# Mutating a nanobody against a Deinococcus RNA-binding protein

The target is an RNA-binding protein from Deinococcus, or possibly one domain of it.

Target sequence: MTGRARRAADTVRPAPQEERGDVQDTIDLQDFLKLRGVVETGGEAKFRVQGGEVRLNGEVETRRRKKLRRGDVVEYAGHVLKVDF

Starting nanobody, numbered sequentially rather than by an antibody scheme: EVQLVESGGGVVQPGGSLRLSCAASGFSISKQQLYWYRQAAGIERELIAAIFRSGSAAYVDSVKGRFTISRDNSENTMYLQMNSLRAEDTGLYYCARRDEDDSDSSDSDEPDSWGQGTLVTVSS

The two are predicted to dock like this:
Amino acid sequence: MTGRARRAADTVRPAPQEERGDVQDTIDLQDFLKLRGVVETGGEAKFRVQGGEVRLNGEVETRRRKKLRRGDVVEYAGHVLKVDF
Amino acid sequence: EVQLVESGGGVVQPGGSLRLSCAASGFSISKQQLYWYRQAAGIERELIAAIFRSGSAAYVDSVKGRFTISRDNSENTMYLQMNSLRAEDTGLYYCARRDEDDSDSSDSDEPDSWGQGTLVTVSS
Repeated sequence: MTGRARRAADTVRPAPQEERGDVQDTIDLQDFLKLRGVVETGGEAKFRVQGGEVRLNGEVETRRRKKLRRGDVVEYAGHVLKVDF
Repeated sequence: EVQLVESGGGVVQPGGSLRLSCAASGFSISKQQLYWYRQAAGIERELIAAIFRSGSAAYVDSVKGRFTISRDNSENTMYLQMNSLRAEDTGLYYCARRDEDDSDSSDSDEPDSWGQGTLVTVSS
């Protein structure tokens, strides 16, 4: 009559997590800048992003591996670039 | 050992089509974000397209509407369908996998998994 029947065994079997909406398509800020042709190399992207030259959704973003999602807006060098994939 | 092997390049006329293949081994492509690059003579490799884990894709403007990435998980192979080819599409085409580690290394575009590429020549 103990709690043995409902303890660990019942609570251990969650649905597969990686197939839920947690798996959103993202792109690194550095790759987005390269895909849009506003930087040529990863080293350039790193230099510009870490130097505070890039804004994400109106705020300076300094992490070149910042994950971007559809609808994000990136501003760099006079360009306004929407993430639309 | 992770390997990516490109194939399917050749000589075509402007307006023609080619389909490139990128056969992967040592990892599953079904959970990876993968990329196509190209390199014209005397120029650094250019990122041209990406396919995301979901199967969605992104492209540089110069190929958007003409190139399509896809993958076949059962064959562990990514494809690049190239239509309406132009002379400026001439170059060596590589597929690549970005290191998924959270390291902030400066050479993230230089994976050890490049092959020697497959040559596409578009000539009139």

Nothing here is measured experimentally; all structures and binding effects are computational predictions.

## 1. R98Y and D101E

Predicted binding to the target after R98Y and D101E, both in CDR3: reduced. In the parent, which is the starting design, binder R98 forms a salt bridge with target D31 despite lying near the like-charged K34. Binder D101 makes a backbone hydrogen bond to target R65. The variant cannot be placed reliably on the target. Loss of the salt bridge is a plausible cause, but the two mutations are not separated. Neither is kept.

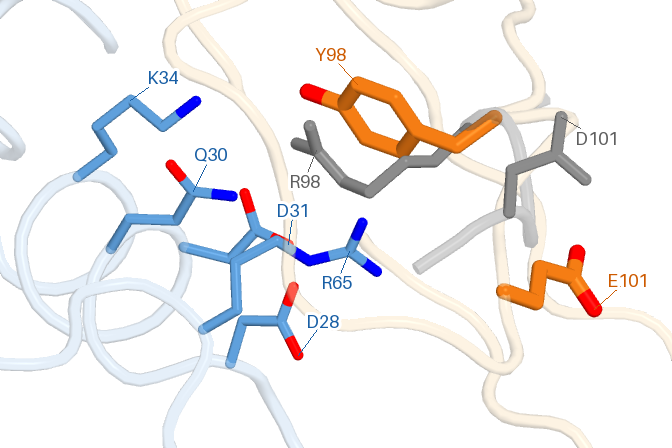
R98Y and D101E overlaid on the parent's pose, with old side chains in gray, new ones in orange, and target residues including D31, K34 and R65 in blue. Throughout, dashed lines are the polar contacts of just the one model drawn; the discussion ignores those that don't recur across predictions.

## 2. Q32N and D102S

With Q32N in CDR1 and D102S in CDR3, the nanobody is predicted to bind about as strongly as the parent. Binder position 32 has no stable contact as either amide, and position 102 only grazes target R65 with or without its charge. Elsewhere, binder D109 gains packing against target G42. Both mutated sites appear peripheral, and the parent stays.

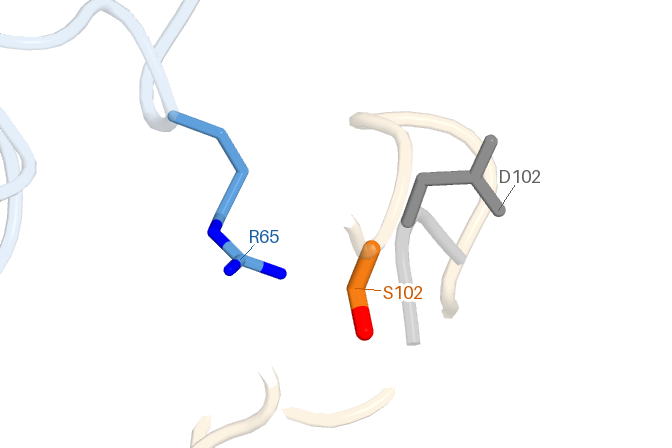
D102S beside target R65.

## 3. F52W and D101R

If F52W and D101R were made, binding would be expected to stay about the same. In CDR2, W52 keeps the phenylalanine's contacts with target D25, I27 and F85 and adds a hydrogen bond to the T26 backbone. In CDR3, the backbone hydrogen bond from position 101 moves from target R65 to K67.

The pose shifts, bringing binder Q33, R53 and A58 against target T26, D25 and L35, respectively, while binder S54 loses its hydrogen bonds to target D25. Gains and losses may cancel. The parent is retained.

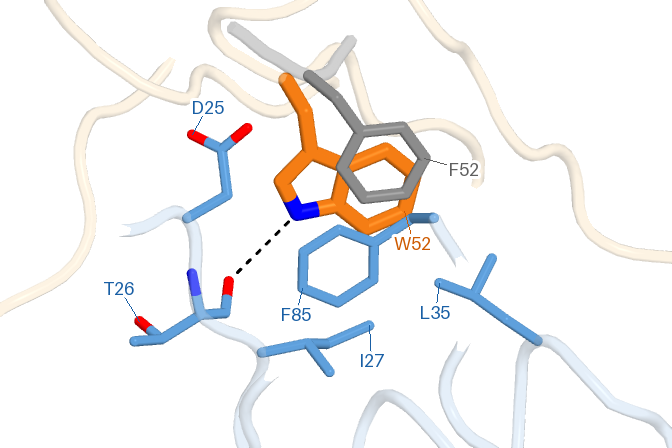
F52W with target D25, T26, I27 and F85, the parent overlaid on the variant's pose.

## 4. Q33W and S54K

Under Q33W and S54K, modelled binding is impaired. In the parent, Q33 in CDR1 only brushes target T26 and I27, whereas S54 in CDR2 hydrogen-bonds to target D25 through both backbone and side chain. The variant has no dependable pose. Lysine could in principle pair with an aspartate, but it may be too long to replace a close hydroxyl contact. The bulky tryptophan could also be responsible. Both are dropped.

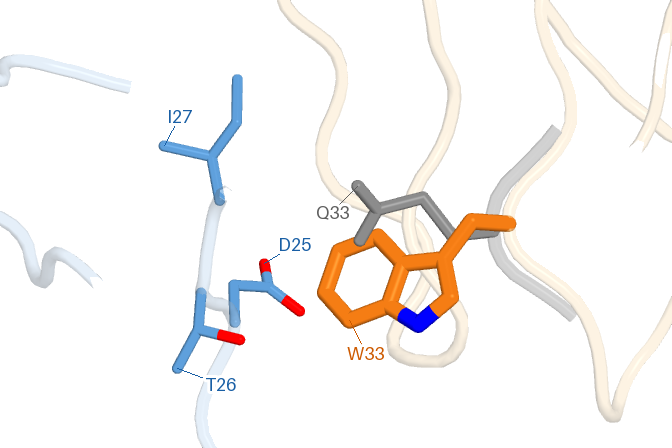
Q33W overlaid on the parent's pose, near target D25, T26 and I27.

## 5. S105E

Against the parent, S105E is predicted to leave binding essentially unchanged. This CDR3 serine has no consistent partner, and the glutamate only just reaches target K46 and R64. The charges are complementary, but no salt bridge forms, which may be why the acid adds nothing. It is not carried forward.

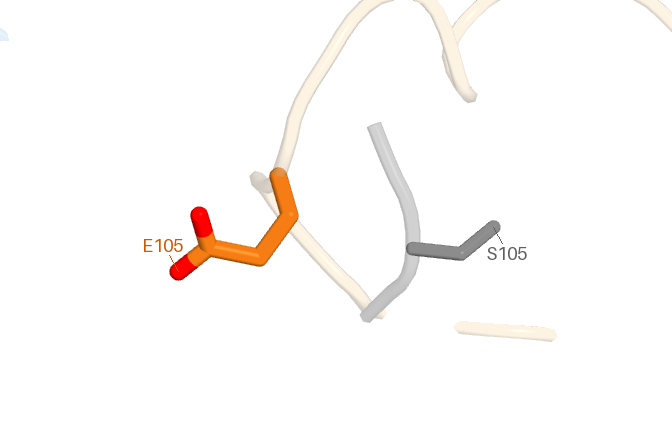
S105E with the parent overlaid on the variant's pose and no target residue close enough to draw.

## 6. S54K and R98E

Predicted binding after S54K and R98E: reduced. The variant gives up the CDR2 hydroxyl that bonds to target D25 and reverses the CDR3 charge that pairs with target D31. No reliable complex emerges. In the parent's geometry, E98 would face an acidic residue, so repulsion is a reasonable inference, although S54K may contribute. The parent stands.

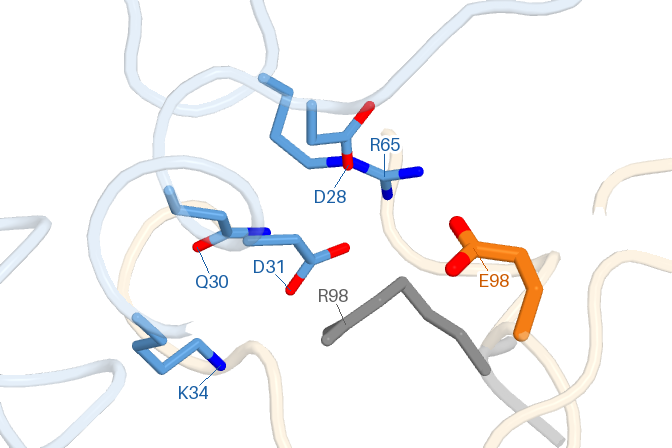
R98E overlaid on the parent's pose, with target D28, D31, K34 and R65.

## 7. S56Y and R98I

With S56Y and R98I, the nanobody is expected to bind less strongly. Binder S56 in CDR2 has only a glancing contact with target D25, while isoleucine at 98 cannot reproduce the arginine's salt bridge to target D31. The variant's placement is too uncertain to assign contacts. Suspicion again falls on losing R98, though the larger side chain at 56 is not cleared. Neither mutation is kept.

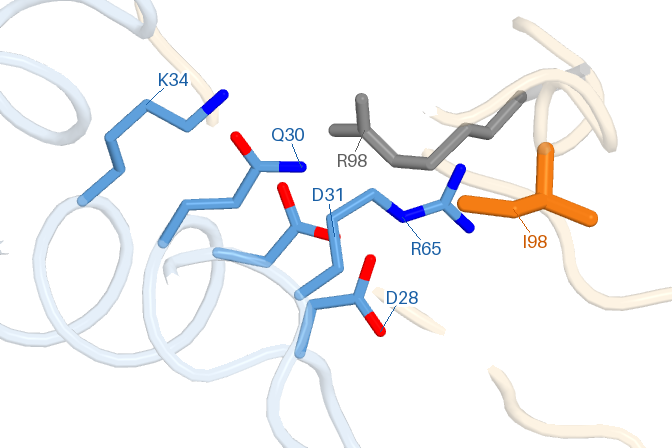
R98I overlaid on the parent's pose, near target D28, D31, K34 and R65.

## 8. R53Y and S106D

If R53Y and S106D were made, predicted binding would be largely untouched. In CDR2, R53 skims target D25, whereas Y53 rests against V23 and makes a backbone hydrogen bond to D25. In CDR3, S106 has no stable contact, whereas D106 packs against target Q50 and hydrogen-bonds with R64. The richer contacts do not explain the flat outcome. The parent stays.

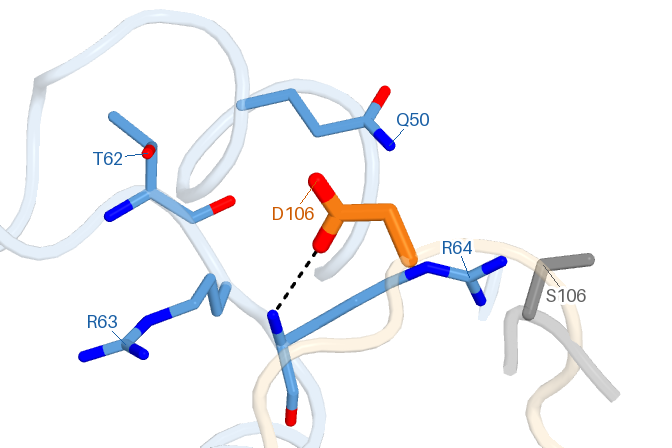
S106D with target Q50, R63 and R64, the parent overlaid on the variant's pose.

## 9. S54T

Under S54T, computed binding is preserved. Threonine retains the serine's backbone and side-chain hydrogen bonds to target D25 and adds some packing against it. This suggests that a small hydroxyl residue suits this CDR2 site, with room for a methyl group but no clear benefit from it. The parent keeps serine.

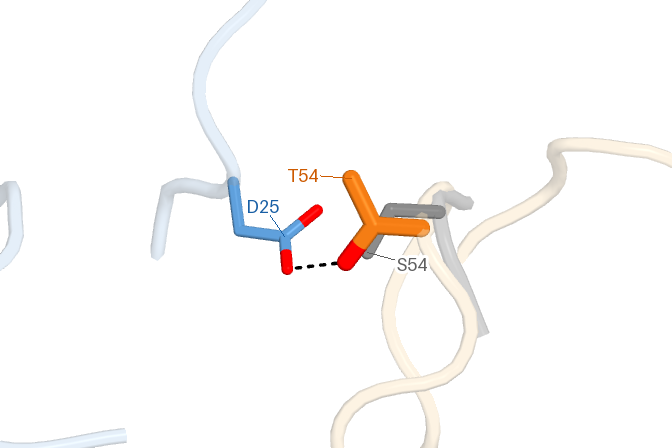
S54T beside target D25.

## 10. R98T and D104E

Relative to the parent, R98T and D104E are predicted to make a poorer binder. D104E lengthens a CDR3 acid at the fringe of target R64 and R65, and R98T removes the charge that pairs with target D31. The variant finds no convincing pose and is dropped. Aromatic, acidic, aliphatic and small polar replacements of R98 now share this result. That points to the arginine, although each came with a second mutation.

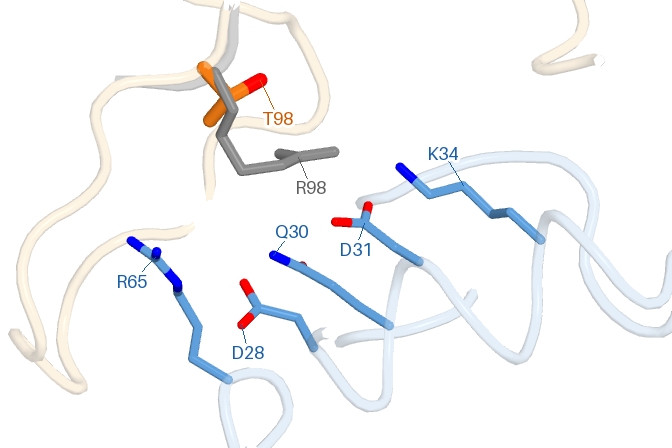
R98T overlaid on the parent's pose, with target D28, D31, K34 and R65.

## 11. S106L

Predicted binding after S106L alone: reduced. S106 has no lasting target contact in the parent, yet the leucine variant cannot be positioned with confidence, so lost side-chain contacts do not explain the result. Aspartate is tolerated here in variant 8. A hydrophobic side chain may therefore disturb this polar CDR3 loop or sit badly by the polar target surface around Q50 and R64. Serine stays.

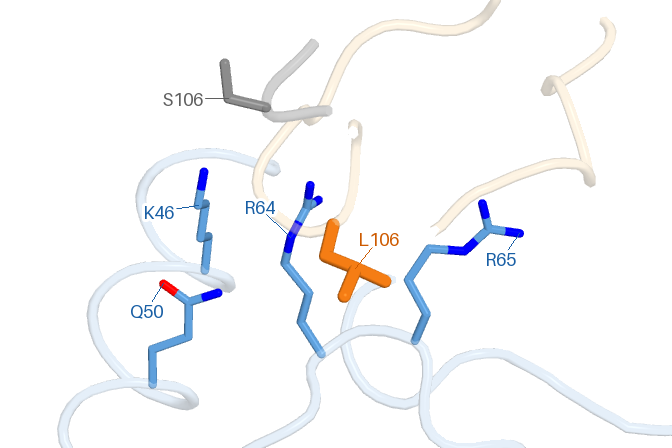
S106L overlaid on the parent's pose, near target K46, Q50, R64 and R65.

## 12. F52L

With F52L, the nanobody is predicted to bind much more strongly. Phenylalanine at this CDR2 site lies against target D25, I27 and F85, and leucine keeps the D25 and F85 contacts. The pose shifts, and binder D107 in CDR3 gains a salt bridge with target K46.

The large gain belongs to this single mutation. Since tryptophan brings no benefit in variant 3, one interpretation is that a smaller, nonaromatic hydrophobe lets the whole nanobody settle better. This variant becomes the parent.

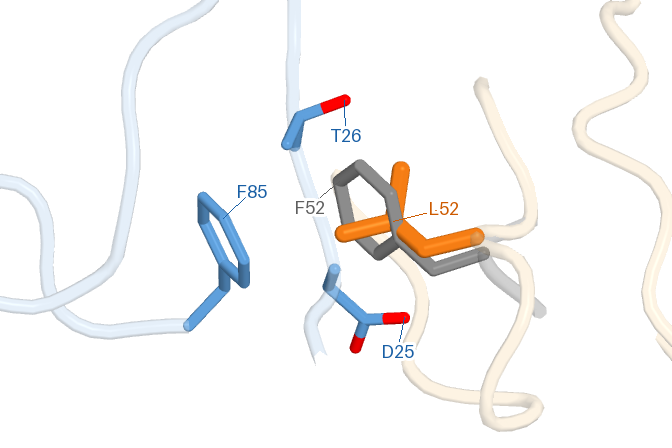
F52L with target D25, T26 and F85, the earlier binder overlaid on the variant's pose.

## 13. L52H and S54I

If L52H and S54I were made, binding would be expected to suffer severely. Histidine puts a polar ring where leucine meets target D25 and F85, and isoleucine removes the hydroxyl that bonds to D25. No trustworthy pose remains. Isoleucine is branched like the tolerated threonine, so the missing hydroxyl may matter more than branching, but the loss cannot be divided between these CDR2 mutations. The parent keeps L52 and S54.

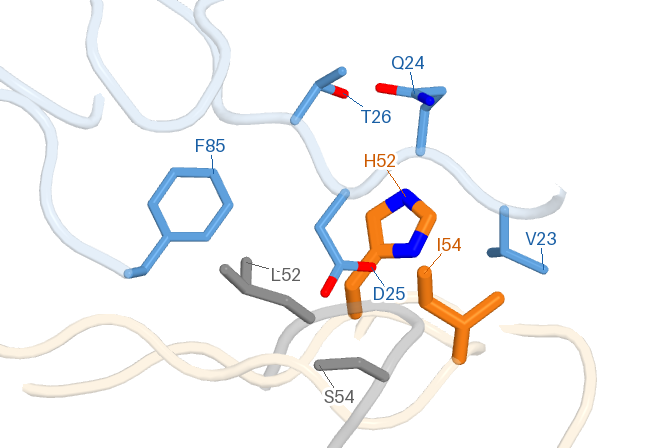
L52H and S54I with target V23, D25, T26 and F85.

## 14. Q33R and A58M

Under Q33R and A58M, modelled binding is improved. In the parent, Q33 in CDR1 hydrogen-bonds to the backbone of target T26. R33 instead forms a salt bridge with target D28 and packs against K67, despite the nearby positive charges of R65 and K67. In CDR2, A58 scarcely reaches target L35, whereas the longer methionine lies against both F32 and L35 on a target helix.

As the pose shifts, binder Y35 gains packing with target D31 and binder L52 with target I27, while binder D107 loses its bridge to target K46. Charge pairing and hydrophobic coverage could each help, and neither is isolated. Both mutations enter the parent.

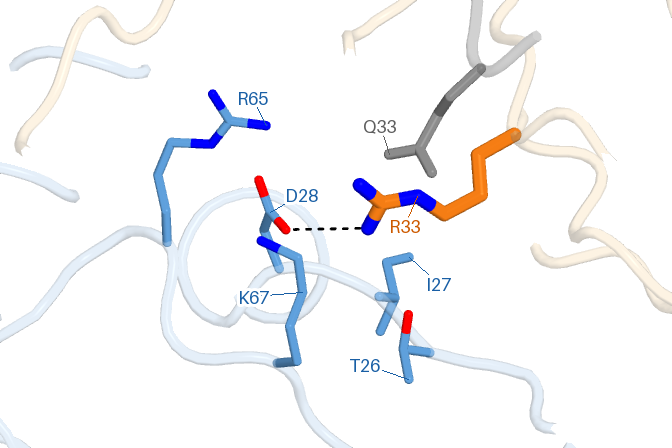
Q33R with target T26, D28, R65 and K67.

## 15. D101W and D109E

Against the parent, D101W and D109E in CDR3 are predicted to give an equivalent binder. D101 only grazes target R65 and K67, while W101 makes a backbone hydrogen bond to K67. E109 keeps the aspartate's packing with target G42 and salt bridge with R64, and adds a hydrogen bond to the G43 backbone. Binder L47 gains a backbone hydrogen bond to target K34, and binder R98 is no longer near that lysine. These changes look favorable and leave the neutral result unexplained. Neither mutation is kept.

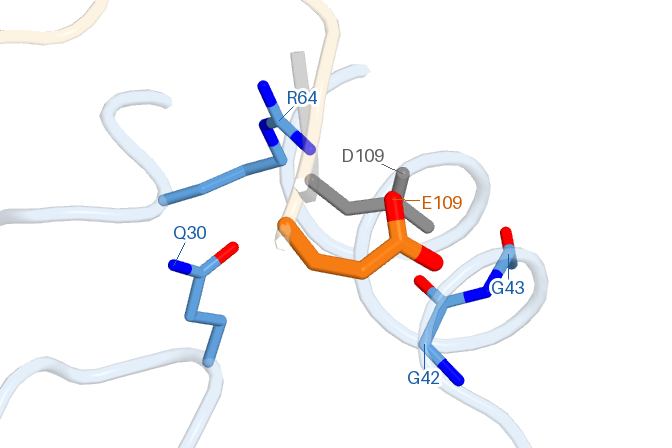
D109E with target Q30, G42, G43 and R64.

## 16. Y35K and S105N

Predicted binding after Y35K and S105N: improved. In CDR1, Y35 packs against and hydrogen-bonds to target D31, and K35 replaces those contacts with a salt bridge. In CDR3, position 105 goes from no stable contact to a light brush with target R63 and R65.

The pose shifts, and framework residues E46 and L47 engage target K34. Binder R98 loses its bridge to target D31 and now lies near K67 instead of K34, while binder R33 moves away from target R65. K35 thus appears to take over as the partner of D31. It is the likelier source of the gain, though not tested alone. Both mutations are carried forward.

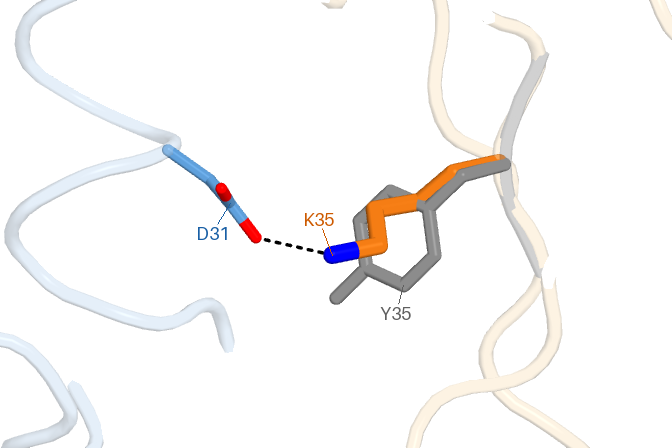
Y35K beside target D31, the earlier binder overlaid on the variant's pose.

## 17. K35Y and M58E

With K35Y and M58E, the nanobody is expected to bind less strongly. The restored tyrosine trades the salt bridge with target D31 for a hydrogen bond and packing. M58 lies against target F32, L35 and R36, whereas E58 makes only marginal contact with L35 and F85, as might be expected of a carboxylate at a mostly hydrophobic patch.

Binder R98 regains its bridge to target D31 and binder D104 pairs with target R63, but binder E110 loses a backbone hydrogen bond to target R65. Either mutation could account for the decline. The parent is retained.

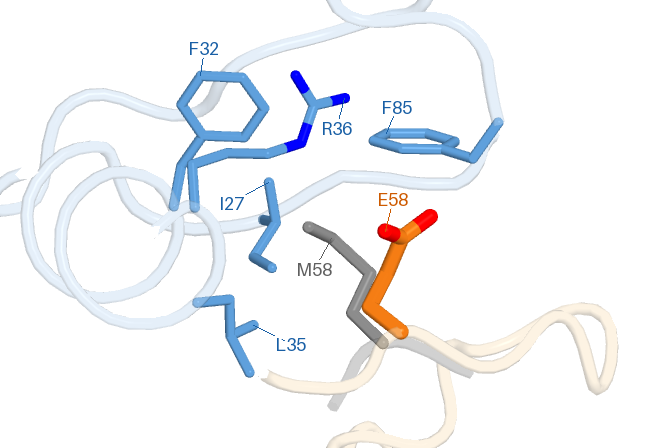
M58E with target F32, L35, R36 and F85.

## 18. Y59T and N105Y

If Y59T and N105Y were made, predicted binding would be compromised. Position 59 in CDR2 only skims target L35 as either residue. In CDR3, Y105 turns the asparagine's faint contact with target R63 into packing and a hydrogen bond, and binder D104 gains a salt bridge to the same arginine.

However, the pose shifts, binder R33 loses its packing against target K67, and binder R98 loses the salt bridge it makes with target D28 in the parent. The local gain may come at the expense of more important contacts, though which mutation drives the shift is unclear. Both are dropped.

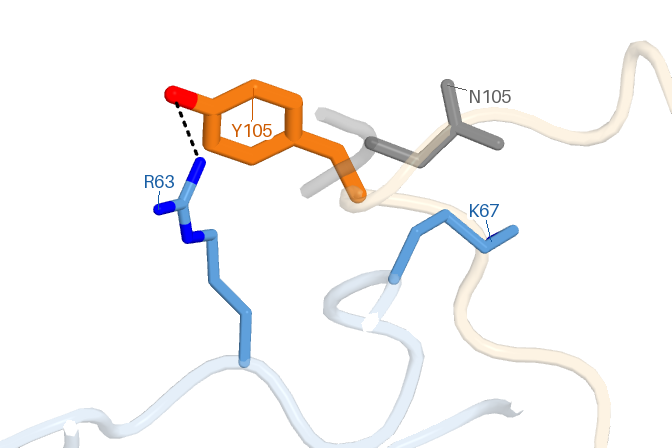
N105Y with target R63 and K67.

## The final design and what the target favors

The best design is variant 16, which carries Q33R, Y35K, F52L, A58M and S105N. It is predicted to bind far better than the starting nanobody, and its interface is modelled with confidence.

Final sequence: EVQLVESGGGVVQPGGSLRLSCAASGFSISKQRLKWYRQAAGIERELIAAILRSGSAMYVDSVKGRFTISRDNSENTMYLQMNSLRAEDTGLYYCARRDEDDSDNSDSDEPDSWGQGTLVTVSS

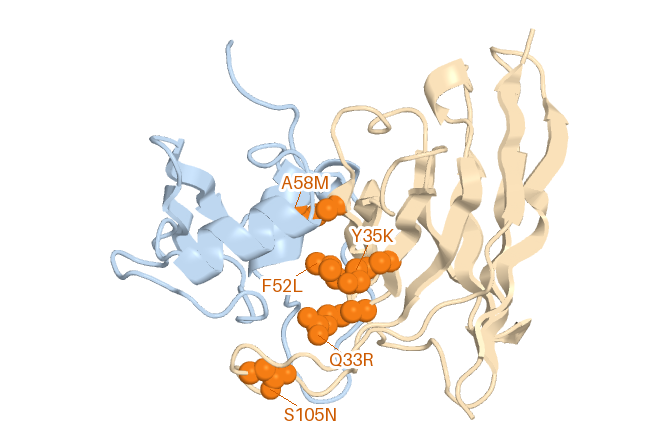
The whole final complex, with the target in pale blue, the binder in pale orange, and side chains that differ from the start as orange spheres.

The predictions favor positive side chains facing the target's acidic pair: binder R33 and R98 at D28, and binder K35 at D31. They also favor aliphatic side chains on the neighboring hydrophobic surface. Binder L52, the only substitution shown to help on its own, covers target D25, I27 and F85. Binder M58 covers target F32, L35 and R36, with framework L47 and V60 also meeting L35. At binder position 54, a small hydroxyl residue, serine or threonine, maintains the hydrogen bonds to target D25.

Along the target's basic loop, the favored design presents a polar, acidic stretch of CDR3. Binder D107 and D109 pair with target R64, binder D112 with target R65, and binder D104 with target K66. Binder S108 and E110 add backbone hydrogen bonds.

The predictions argue against leucine at binder position 106 and prefer leucine to an aromatic ring at 52. With less certainty, because the mutations come in pairs, they disfavor replacing R98, putting lysine or isoleucine at 54, and putting an acid at 58. Extra contacts at 101, 105 or 106 bring no clear predicted benefit, so an added contact is best judged by whether the central salt bridges and hydrophobic packing survive it.